Scientist: The target is a bacterial ABM domain-containing protein: MEGAIDVMILETAVLHVKPELADSFAASFRKASAIISSMTGYISHELQRCVDADKEYQYLLLVKWETLEDHVVGFRTSPQYLEWKQLLHHYYDPFPVVEHYERIHLN

The starting binder is a nanobody: QVQLQESGGGLVQPGGSLRLSCAASGFTSDLYFLSWVRQAPGEGREWVSDIFWKLGVTFYADSVKGRFTIARDNVKNTLYLLMDSLKSDDTAVYYCARSGLGGYPEDPEYYDHWGQGTQVTVSS

How does it sit on the target?

Colleague: The structures and outcomes all come from prediction, not measurement. Numbering runs sequentially along each chain, without an antibody scheme.

The binder's CDR2 loop lies against a helical patch, with Phe52, Leu55, Val57 and Phe59 covering target Glu69, Val72, Val73 and Thr77. Its Asp50 and Lys54 form salt bridges to target Arg76 and Glu69, respectively. Leu31 in CDR1 and Leu101 in CDR3 both touch target Leu68. Further along CDR3, Tyr104 rests against target His89, Phe95 and Pro96, while Glu106 and Asp107 also meet that phenylalanine.

Scientist: If the binder carried Leu101Pro, Gly103Val and Tyr104Asn, would it lose grip on the target?

Colleague: Yes, its predicted grip loosens greatly. These CDR3 substitutions remove the leucine against target Leu68 and the ring against target Phe95, and enlarge a glycine that grazes target Val98. No reliable pose emerges, and the three effects can't be separated here.

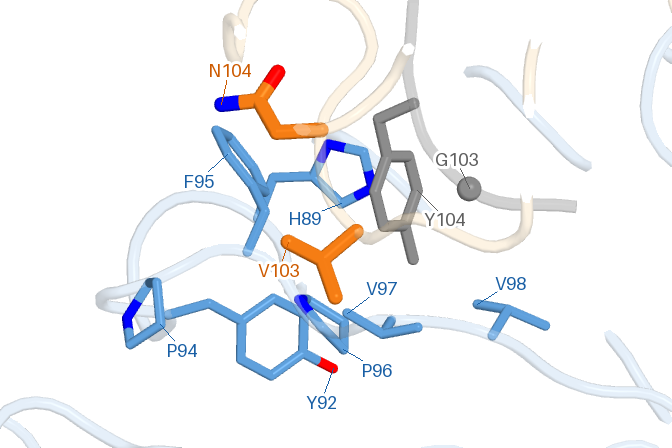
Tyr104Asn and Gly103Val overlaid on the earlier pose near target His89, Phe95 and Val98, with old side chains gray, new ones orange and target residues blue. These views use one predicted model apiece and draw its polar contacts as dashes; some don't hold up in repeat predictions, and the text doesn't count them.

Scientist: Is Leu101Pro with Tyr104Asn and Pro108Ile deleterious to binding?

Colleague: Yes, it is predicted to be deleterious. Binder Pro108 has no consistent target contact to lose, so the missing leucine and tyrosine are the more obvious suspects, though the new contacts are uncertain.

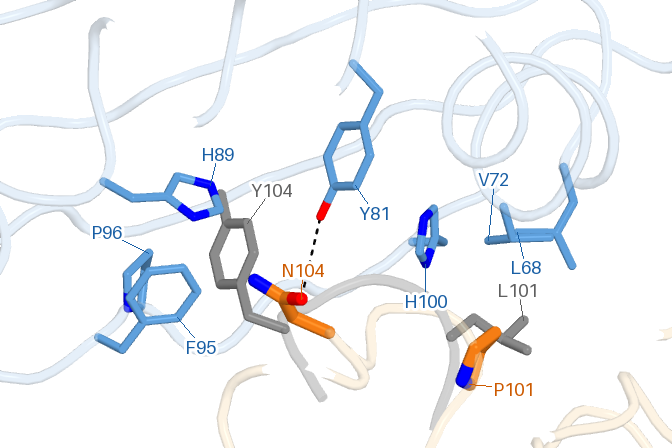
Tyr104Asn and Leu101Pro, with target Leu68, His89 and Phe95.

Scientist: Do Val57Ile and Tyr104Asn make the association less stable?

Colleague: Yes, the modelled association becomes far less stable, with no dependable pose. Isoleucine adds just one carbon where CDR2 meets target Val73, whereas asparagine replaces a broad aromatic surface with a short amide. That looks the harsher change, but neither is isolated.

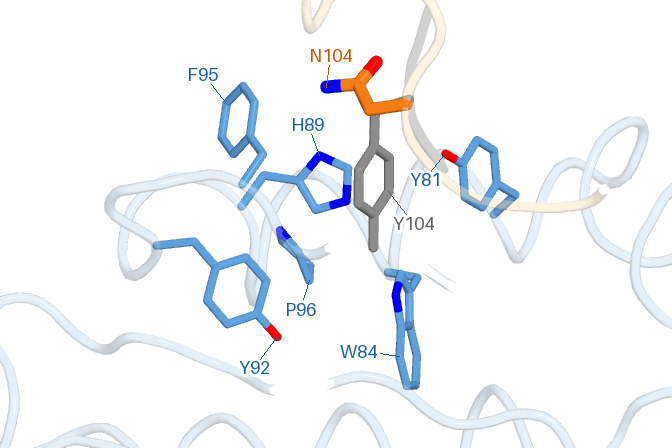
Tyr104Asn, with target His89, Phe95 and Pro96.

Scientist: Do Trp53Pro and Gly102Asp give the target a stronger partner?

Colleague: No, a much weaker one is predicted. Trp53 in CDR2 makes no lasting contact, and Gly102 in CDR3 only brushes target Val98 and His100. Proline might distort CDR2, or aspartate might put charge in a tight space, but without a trustworthy pose both are guesses.

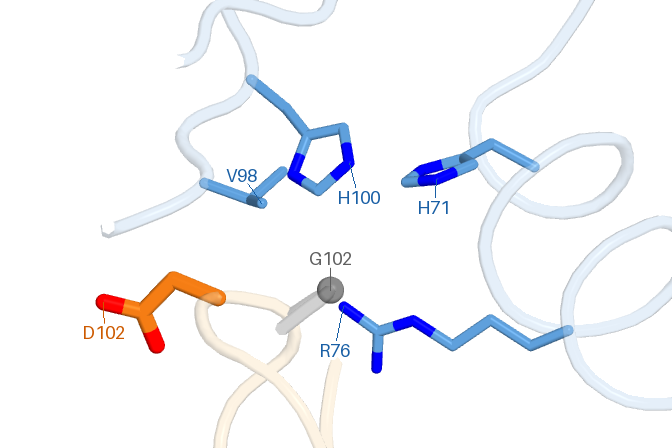
Gly102Asp, with target His71, Arg76, Val98 and His100.

Scientist: Would Leu101Pro and Tyr104Asn by themselves leave it binding any differently?

Colleague: Yes, it is expected to bind more weakly, and its placement is unclear. The loss resembles that with Pro108Ile included and is milder than with Gly103Val included, suggesting that the valine does harm of its own.

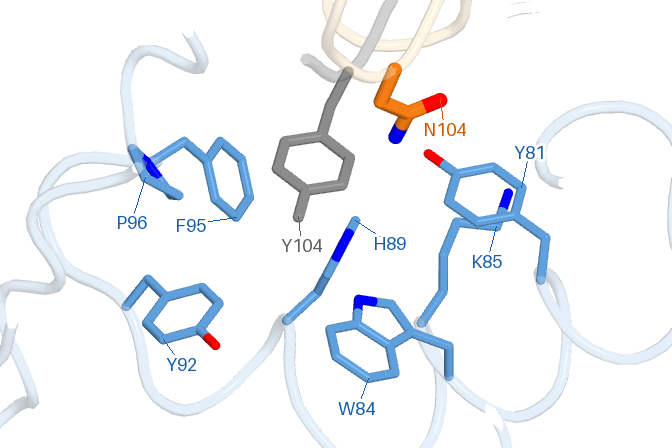
Tyr104Asn, with target Tyr81, His89, Phe95 and Pro96.

Scientist: Would a Gly100Asn variant lose grip?

Colleague: No, its computed grip stays about the same. Neither glycine nor asparagine at this CDR3 position holds a steady contact with the target. The starting sequence remains the best design so far.

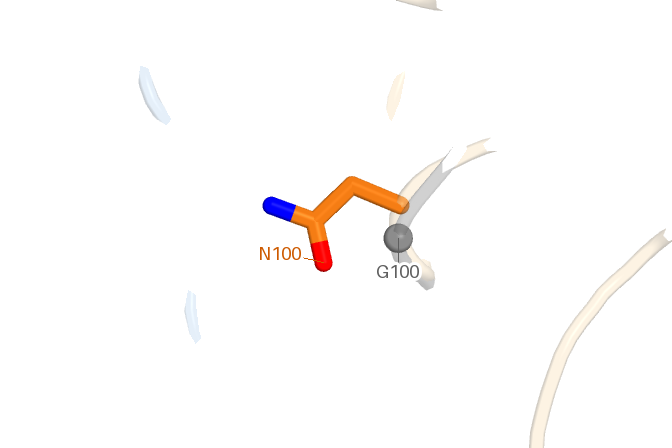
Gly100Asn, with no target residue near enough to draw.

Scientist: Is Gly100Asn together with Leu101Pro deleterious?

Colleague: No, the pair is predicted to be advantageous. Binder position 101 moves from target Leu68 to Val72, while Asn100 still has no regular partner. Since the asparagine alone is neutral, proline appears to supply the gain, at least beside it, perhaps by restricting the loop's shape. This also casts suspicion on Tyr104Asn in the earlier losses. Both new substitutions carry forward.

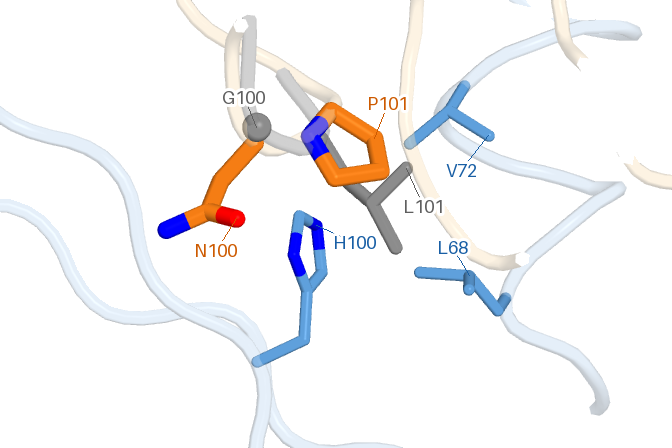
Leu101Pro and Gly100Asn, with target Leu68, Val72 and His100.

Scientist: Would adding Leu31Asp change how it binds?

Colleague: Yes, it binds more strongly in the prediction. This CDR1 position leaves target Leu68 and settles against target His100, hydrogen bonding to both its side chain and its backbone. A carboxylate can accept hydrogen bonds where leucine cannot, which plausibly explains the gain.

The pose shifts too. Binder Phe52, Lys54 and Leu55 now cover target Leu68, at the cost of the salt bridge from Lys54 to target Glu69 and some contact with target Val73 and Arg76. This becomes the best design so far.

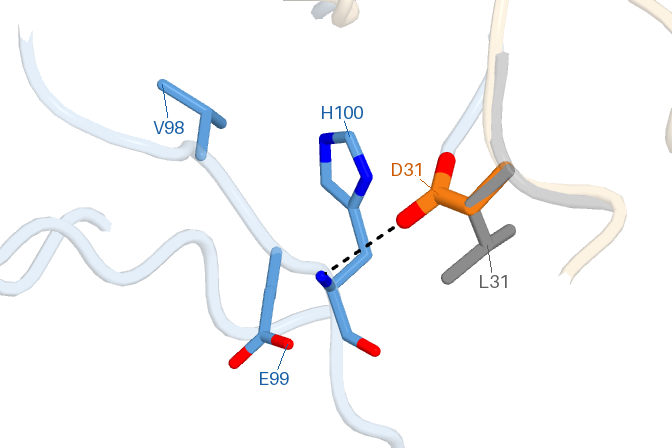
Leu31Asp near target Val98, Glu99 and His100, with the old binder overlaid on the new pose.

Scientist: Do Phe33Trp and Leu55Asn destabilize that association?

Colleague: Yes, predicted stability falls sharply, leaving no clear pose. Phe33 in CDR1 lies against target Arg76, and Leu55 in CDR2 against target Leu68 and Glu69. Tryptophan may be too bulky, asparagine too polar, or both.

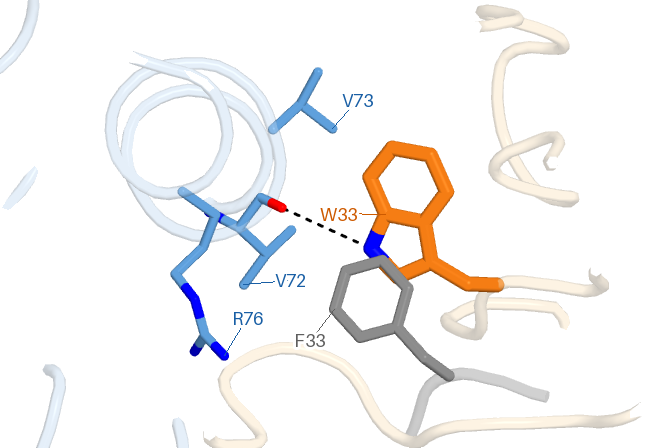
Phe33Trp, with target Val72, Val73 and Arg76.

Scientist: Do Asp31Leu and Asn100Arg make a stronger partner than the best design so far?

Colleague: No, a weaker one, as modelled. Binder Leu31 gives up the hydrogen bonds to target His100 and returns to target Leu68, and the pose shifts back, restoring the salt bridge to target Glu69. The arginine only skims target Val97. This reversal fits aspartate anchoring the newer pose, though arginine may share the blame.

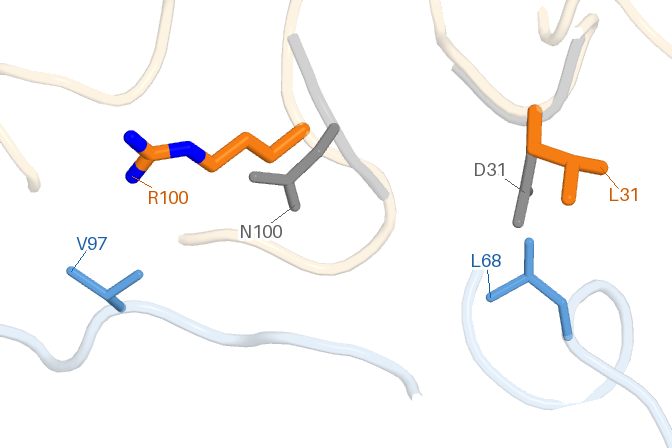
Asp31Leu and Asn100Arg near target Leu68 and Val97, with the old binder overlaid on the new pose.

Scientist: With Pro101Trp and Tyr110Ser, would the binder lose grip?

Colleague: Yes, its grip is expected to loosen. Where proline touches target His100, tryptophan reaches target His71, Val72, Tyr81 and Val98, with a hydrogen bond to that tyrosine. Elsewhere in CDR3, however, Gly103 loses its backbone hydrogen bond to target Tyr81, Pro105 leaves target Arg76, and Asp107 loses its salt bridge to target Lys85. Binder position 110 has no steady contact either way. The large ring may displace more than it contributes, although the serine could also matter.

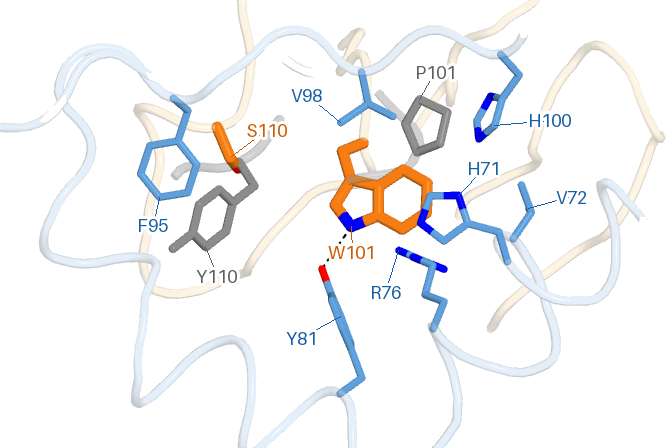
Pro101Trp and Tyr110Ser, with target His71, Val72, Tyr81 and Val98.

Scientist: Are Asp31Asn, Asn100Gly and Tyr104Asn deleterious together?

Colleague: Yes, severely so in the prediction, and no pose is convincing. They remove the charge facing target His100, light contacts along target Phe95 to Val98, and a ring that now lies against target Tyr81 and Lys85. Any of these could contribute.

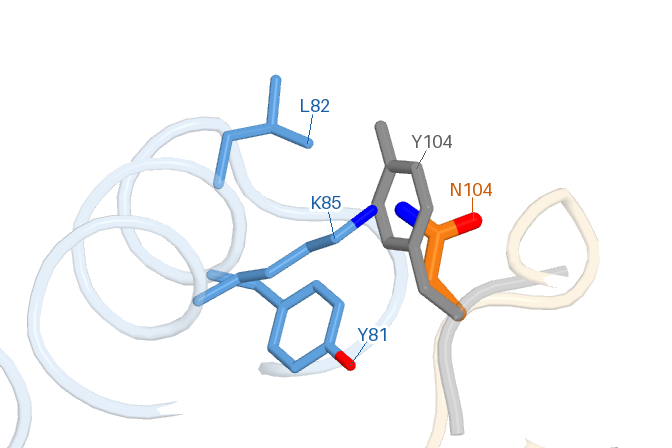
Tyr104Asn, with target Tyr81, Leu82 and Lys85.

Scientist: Do Asn100His, Gly103Lys and Tyr110Phe make the complex less stable?

Colleague: Yes, it is computed to be much less stable. Of these binder positions, only 103 has a definite contact, its backbone bond to target Tyr81. A long, charged lysine may fit poorly there, but the pose is too uncertain to tell.

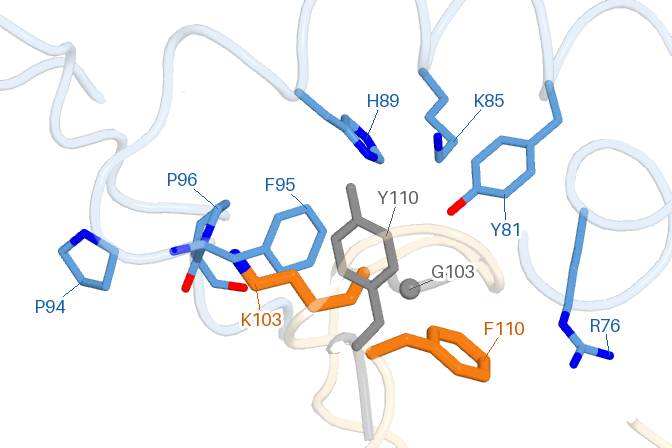
Gly103Lys and Tyr110Phe overlaid on the earlier pose, near target Tyr81, His89 and Phe95.

Scientist: Does Gly103Val alone give the target a stronger partner?

Colleague: No, the predicted partner is far weaker and has no settled pose. Here one substitution is responsible. Valine branches right beside the backbone, so it may prevent the loop shape that lets glycine bond to target Tyr81.

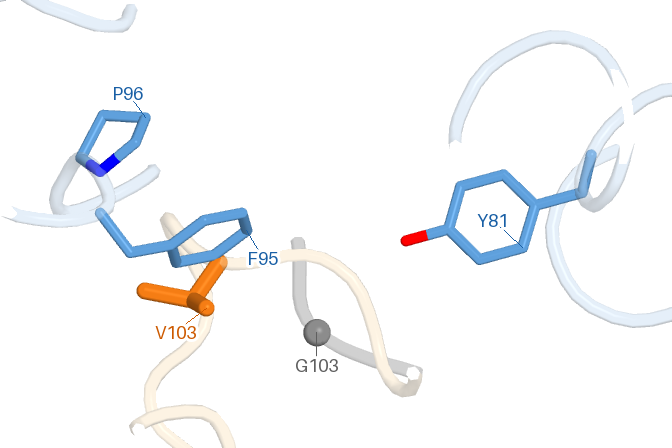
Gly103Val overlaid on the earlier pose, near target Tyr81, Phe95 and Pro96.

Scientist: Would Leu55Val leave it binding any differently?

Colleague: Yes, far more weakly, according to the prediction, which can't place it reliably. Leucine spans target Leu68 and Glu69. Valine is also hydrophobic but shorter, so reach and shape probably matter at this CDR2 position.

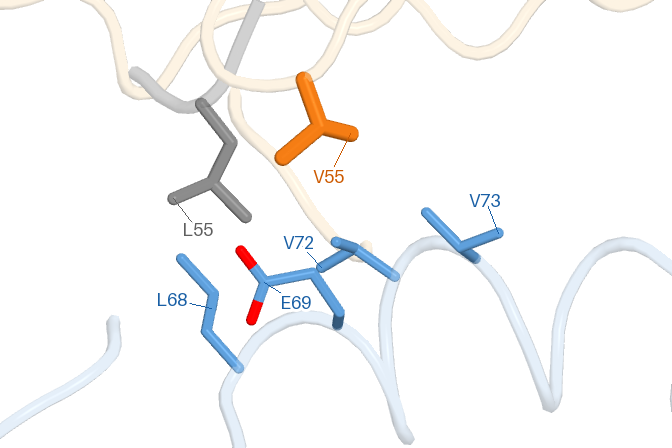
Leu55Val, with target Leu68, Glu69, Val72 and Val73.

Scientist: Would a design with Phe59Arg, Tyr104Phe and Tyr110Pro lose grip?

Colleague: Yes, its modelled grip loosens drastically. Arginine puts charge where a ring covers target Val73 and Thr77, proline constrains the CDR3 backbone, and binder position 104 loses only a hydroxyl. The first two look more disruptive, but there is no credible pose to confirm that.

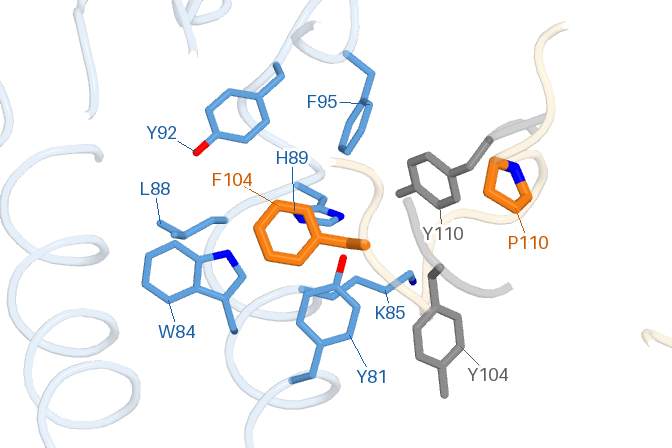
Tyr104Phe and Tyr110Pro overlaid on the earlier pose, near target Tyr81, Lys85 and Phe95.

Scientist: Is combining Asn100Arg, Gly103Val and Tyr104Asn deleterious?

Colleague: Yes, a large loss is predicted, with the new contacts unresolved. Two binder residues that meet target Tyr81 change at once. Gly103Val is very damaging alone, so this says little about the other substitutions.

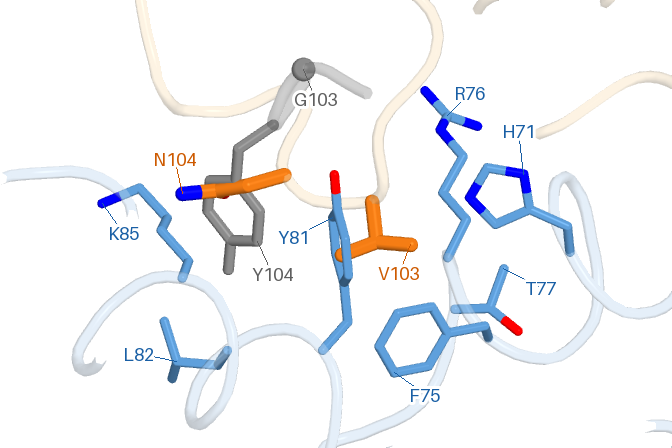
Gly103Val and Tyr104Asn overlaid on the earlier pose, near target Arg76, Tyr81 and Lys85.

Scientist: Does Asp107Thr make the association less stable?

Colleague: Yes, its computed stability drops. Neutral threonine cannot keep the CDR3 salt bridge to target Lys85 and touches target Phe95 instead. The pose shifts, taking binder Asp31 away from target His100 and close to the like charge of target Glu69. The bridge therefore seems to help hold this design in position, with consequences as far away as CDR1.

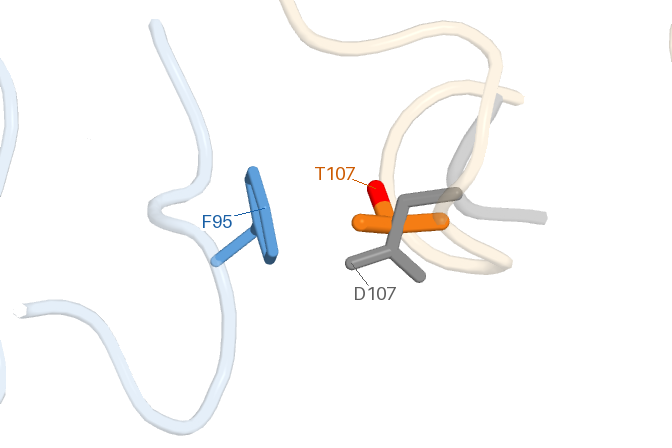
Asp107Thr near target Phe95, with the old binder overlaid on the new pose.

Scientist: Do Gly103Leu, Tyr104Phe and Pro105Gly give the target a stronger partner?

Colleague: Yes, a stronger one is predicted, and all three are kept. Binder Leu103 lies against target Phe95. Phe104 nestles among target Val72, Arg76 and Tyr81, and its backbone takes over the hydrogen bonding to that tyrosine from binder positions 102 and 103. Gly105 gives up proline's contact with target Arg76, which binder Phe59 now touches.

The salt bridge to target Lys85 disappears, but binder Asn100 and Glu109 gain contacts with target Val98 and Phe95, respectively. Perhaps glycine frees the loop to present two hydrophobic side chains, with leucine fitting because it branches further out than valine. No single substitution can take the credit.

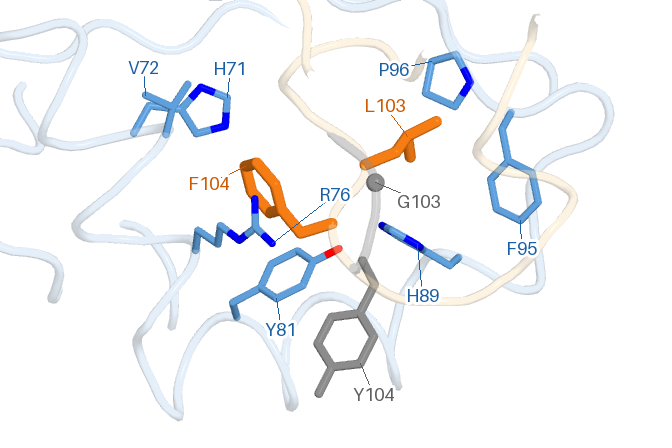
Tyr104Phe and Gly103Leu, with target Val72, Arg76, Tyr81 and Phe95.

Scientist: Which design is best overall?

Colleague: That last one: QVQLQESGGGLVQPGGSLRLSCAASGFTSDDYFLSWVRQAPGEGREWVSDIFWKLGVTFYADSVKGRFTIARDNVKNTLYLLMDSLKSDDTAVYYCARSNPGLFGEDPEYYDHWGQGTQVTVSS

It carries Leu31Asp, Gly100Asn, Leu101Pro, Gly103Leu, Tyr104Phe and Pro105Gly. It is predicted to bind far better than the start, with a confidently modelled interface.

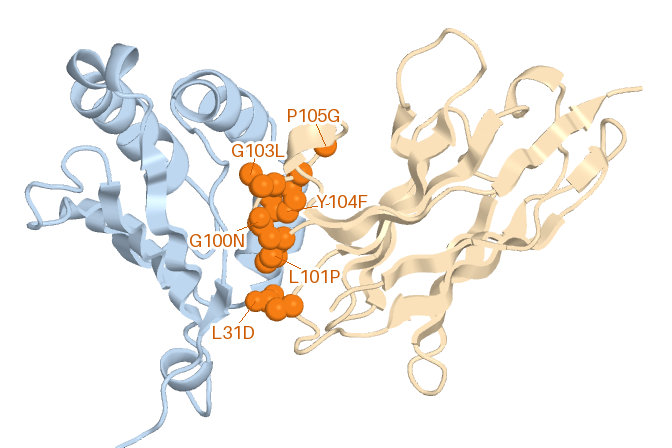
The final complex, with the target pale blue, the binder pale orange and side chains that differ from the start as orange spheres.

Scientist: What does this target want from a binder?

Colleague: The predictions favor hydrophobic cover over target Leu68, Val72 and Val73, supplied by binder Phe52, Leu55, Val57 and Phe59. Binder Phe33 and Asp50 meet target Arg76 with a ring and a negative charge. Among these, only Leu55 is tested alone. At binder position 31, the predictions favor aspartate bonding to target His100.

In CDR3 they favor Asn100 and a compact Pro101 along the target stretch from Pro96 to His100, followed by Leu103, Phe104 and Gly105 as a set. That places an aliphatic side chain on target Phe95 and an aromatic one against target Tyr81. Binder Glu109 and Tyr110 also cover that phenylalanine, and Tyr110 hydrogen bonds to target His89.

They disfavor valine at binder positions 55 and 103, and every tested combination containing Tyr104Asn. They also caution against giving up the salt bridge to target Lys85 without compensation, or adding bulk that wins local contacts while dislodging the rest of the loop.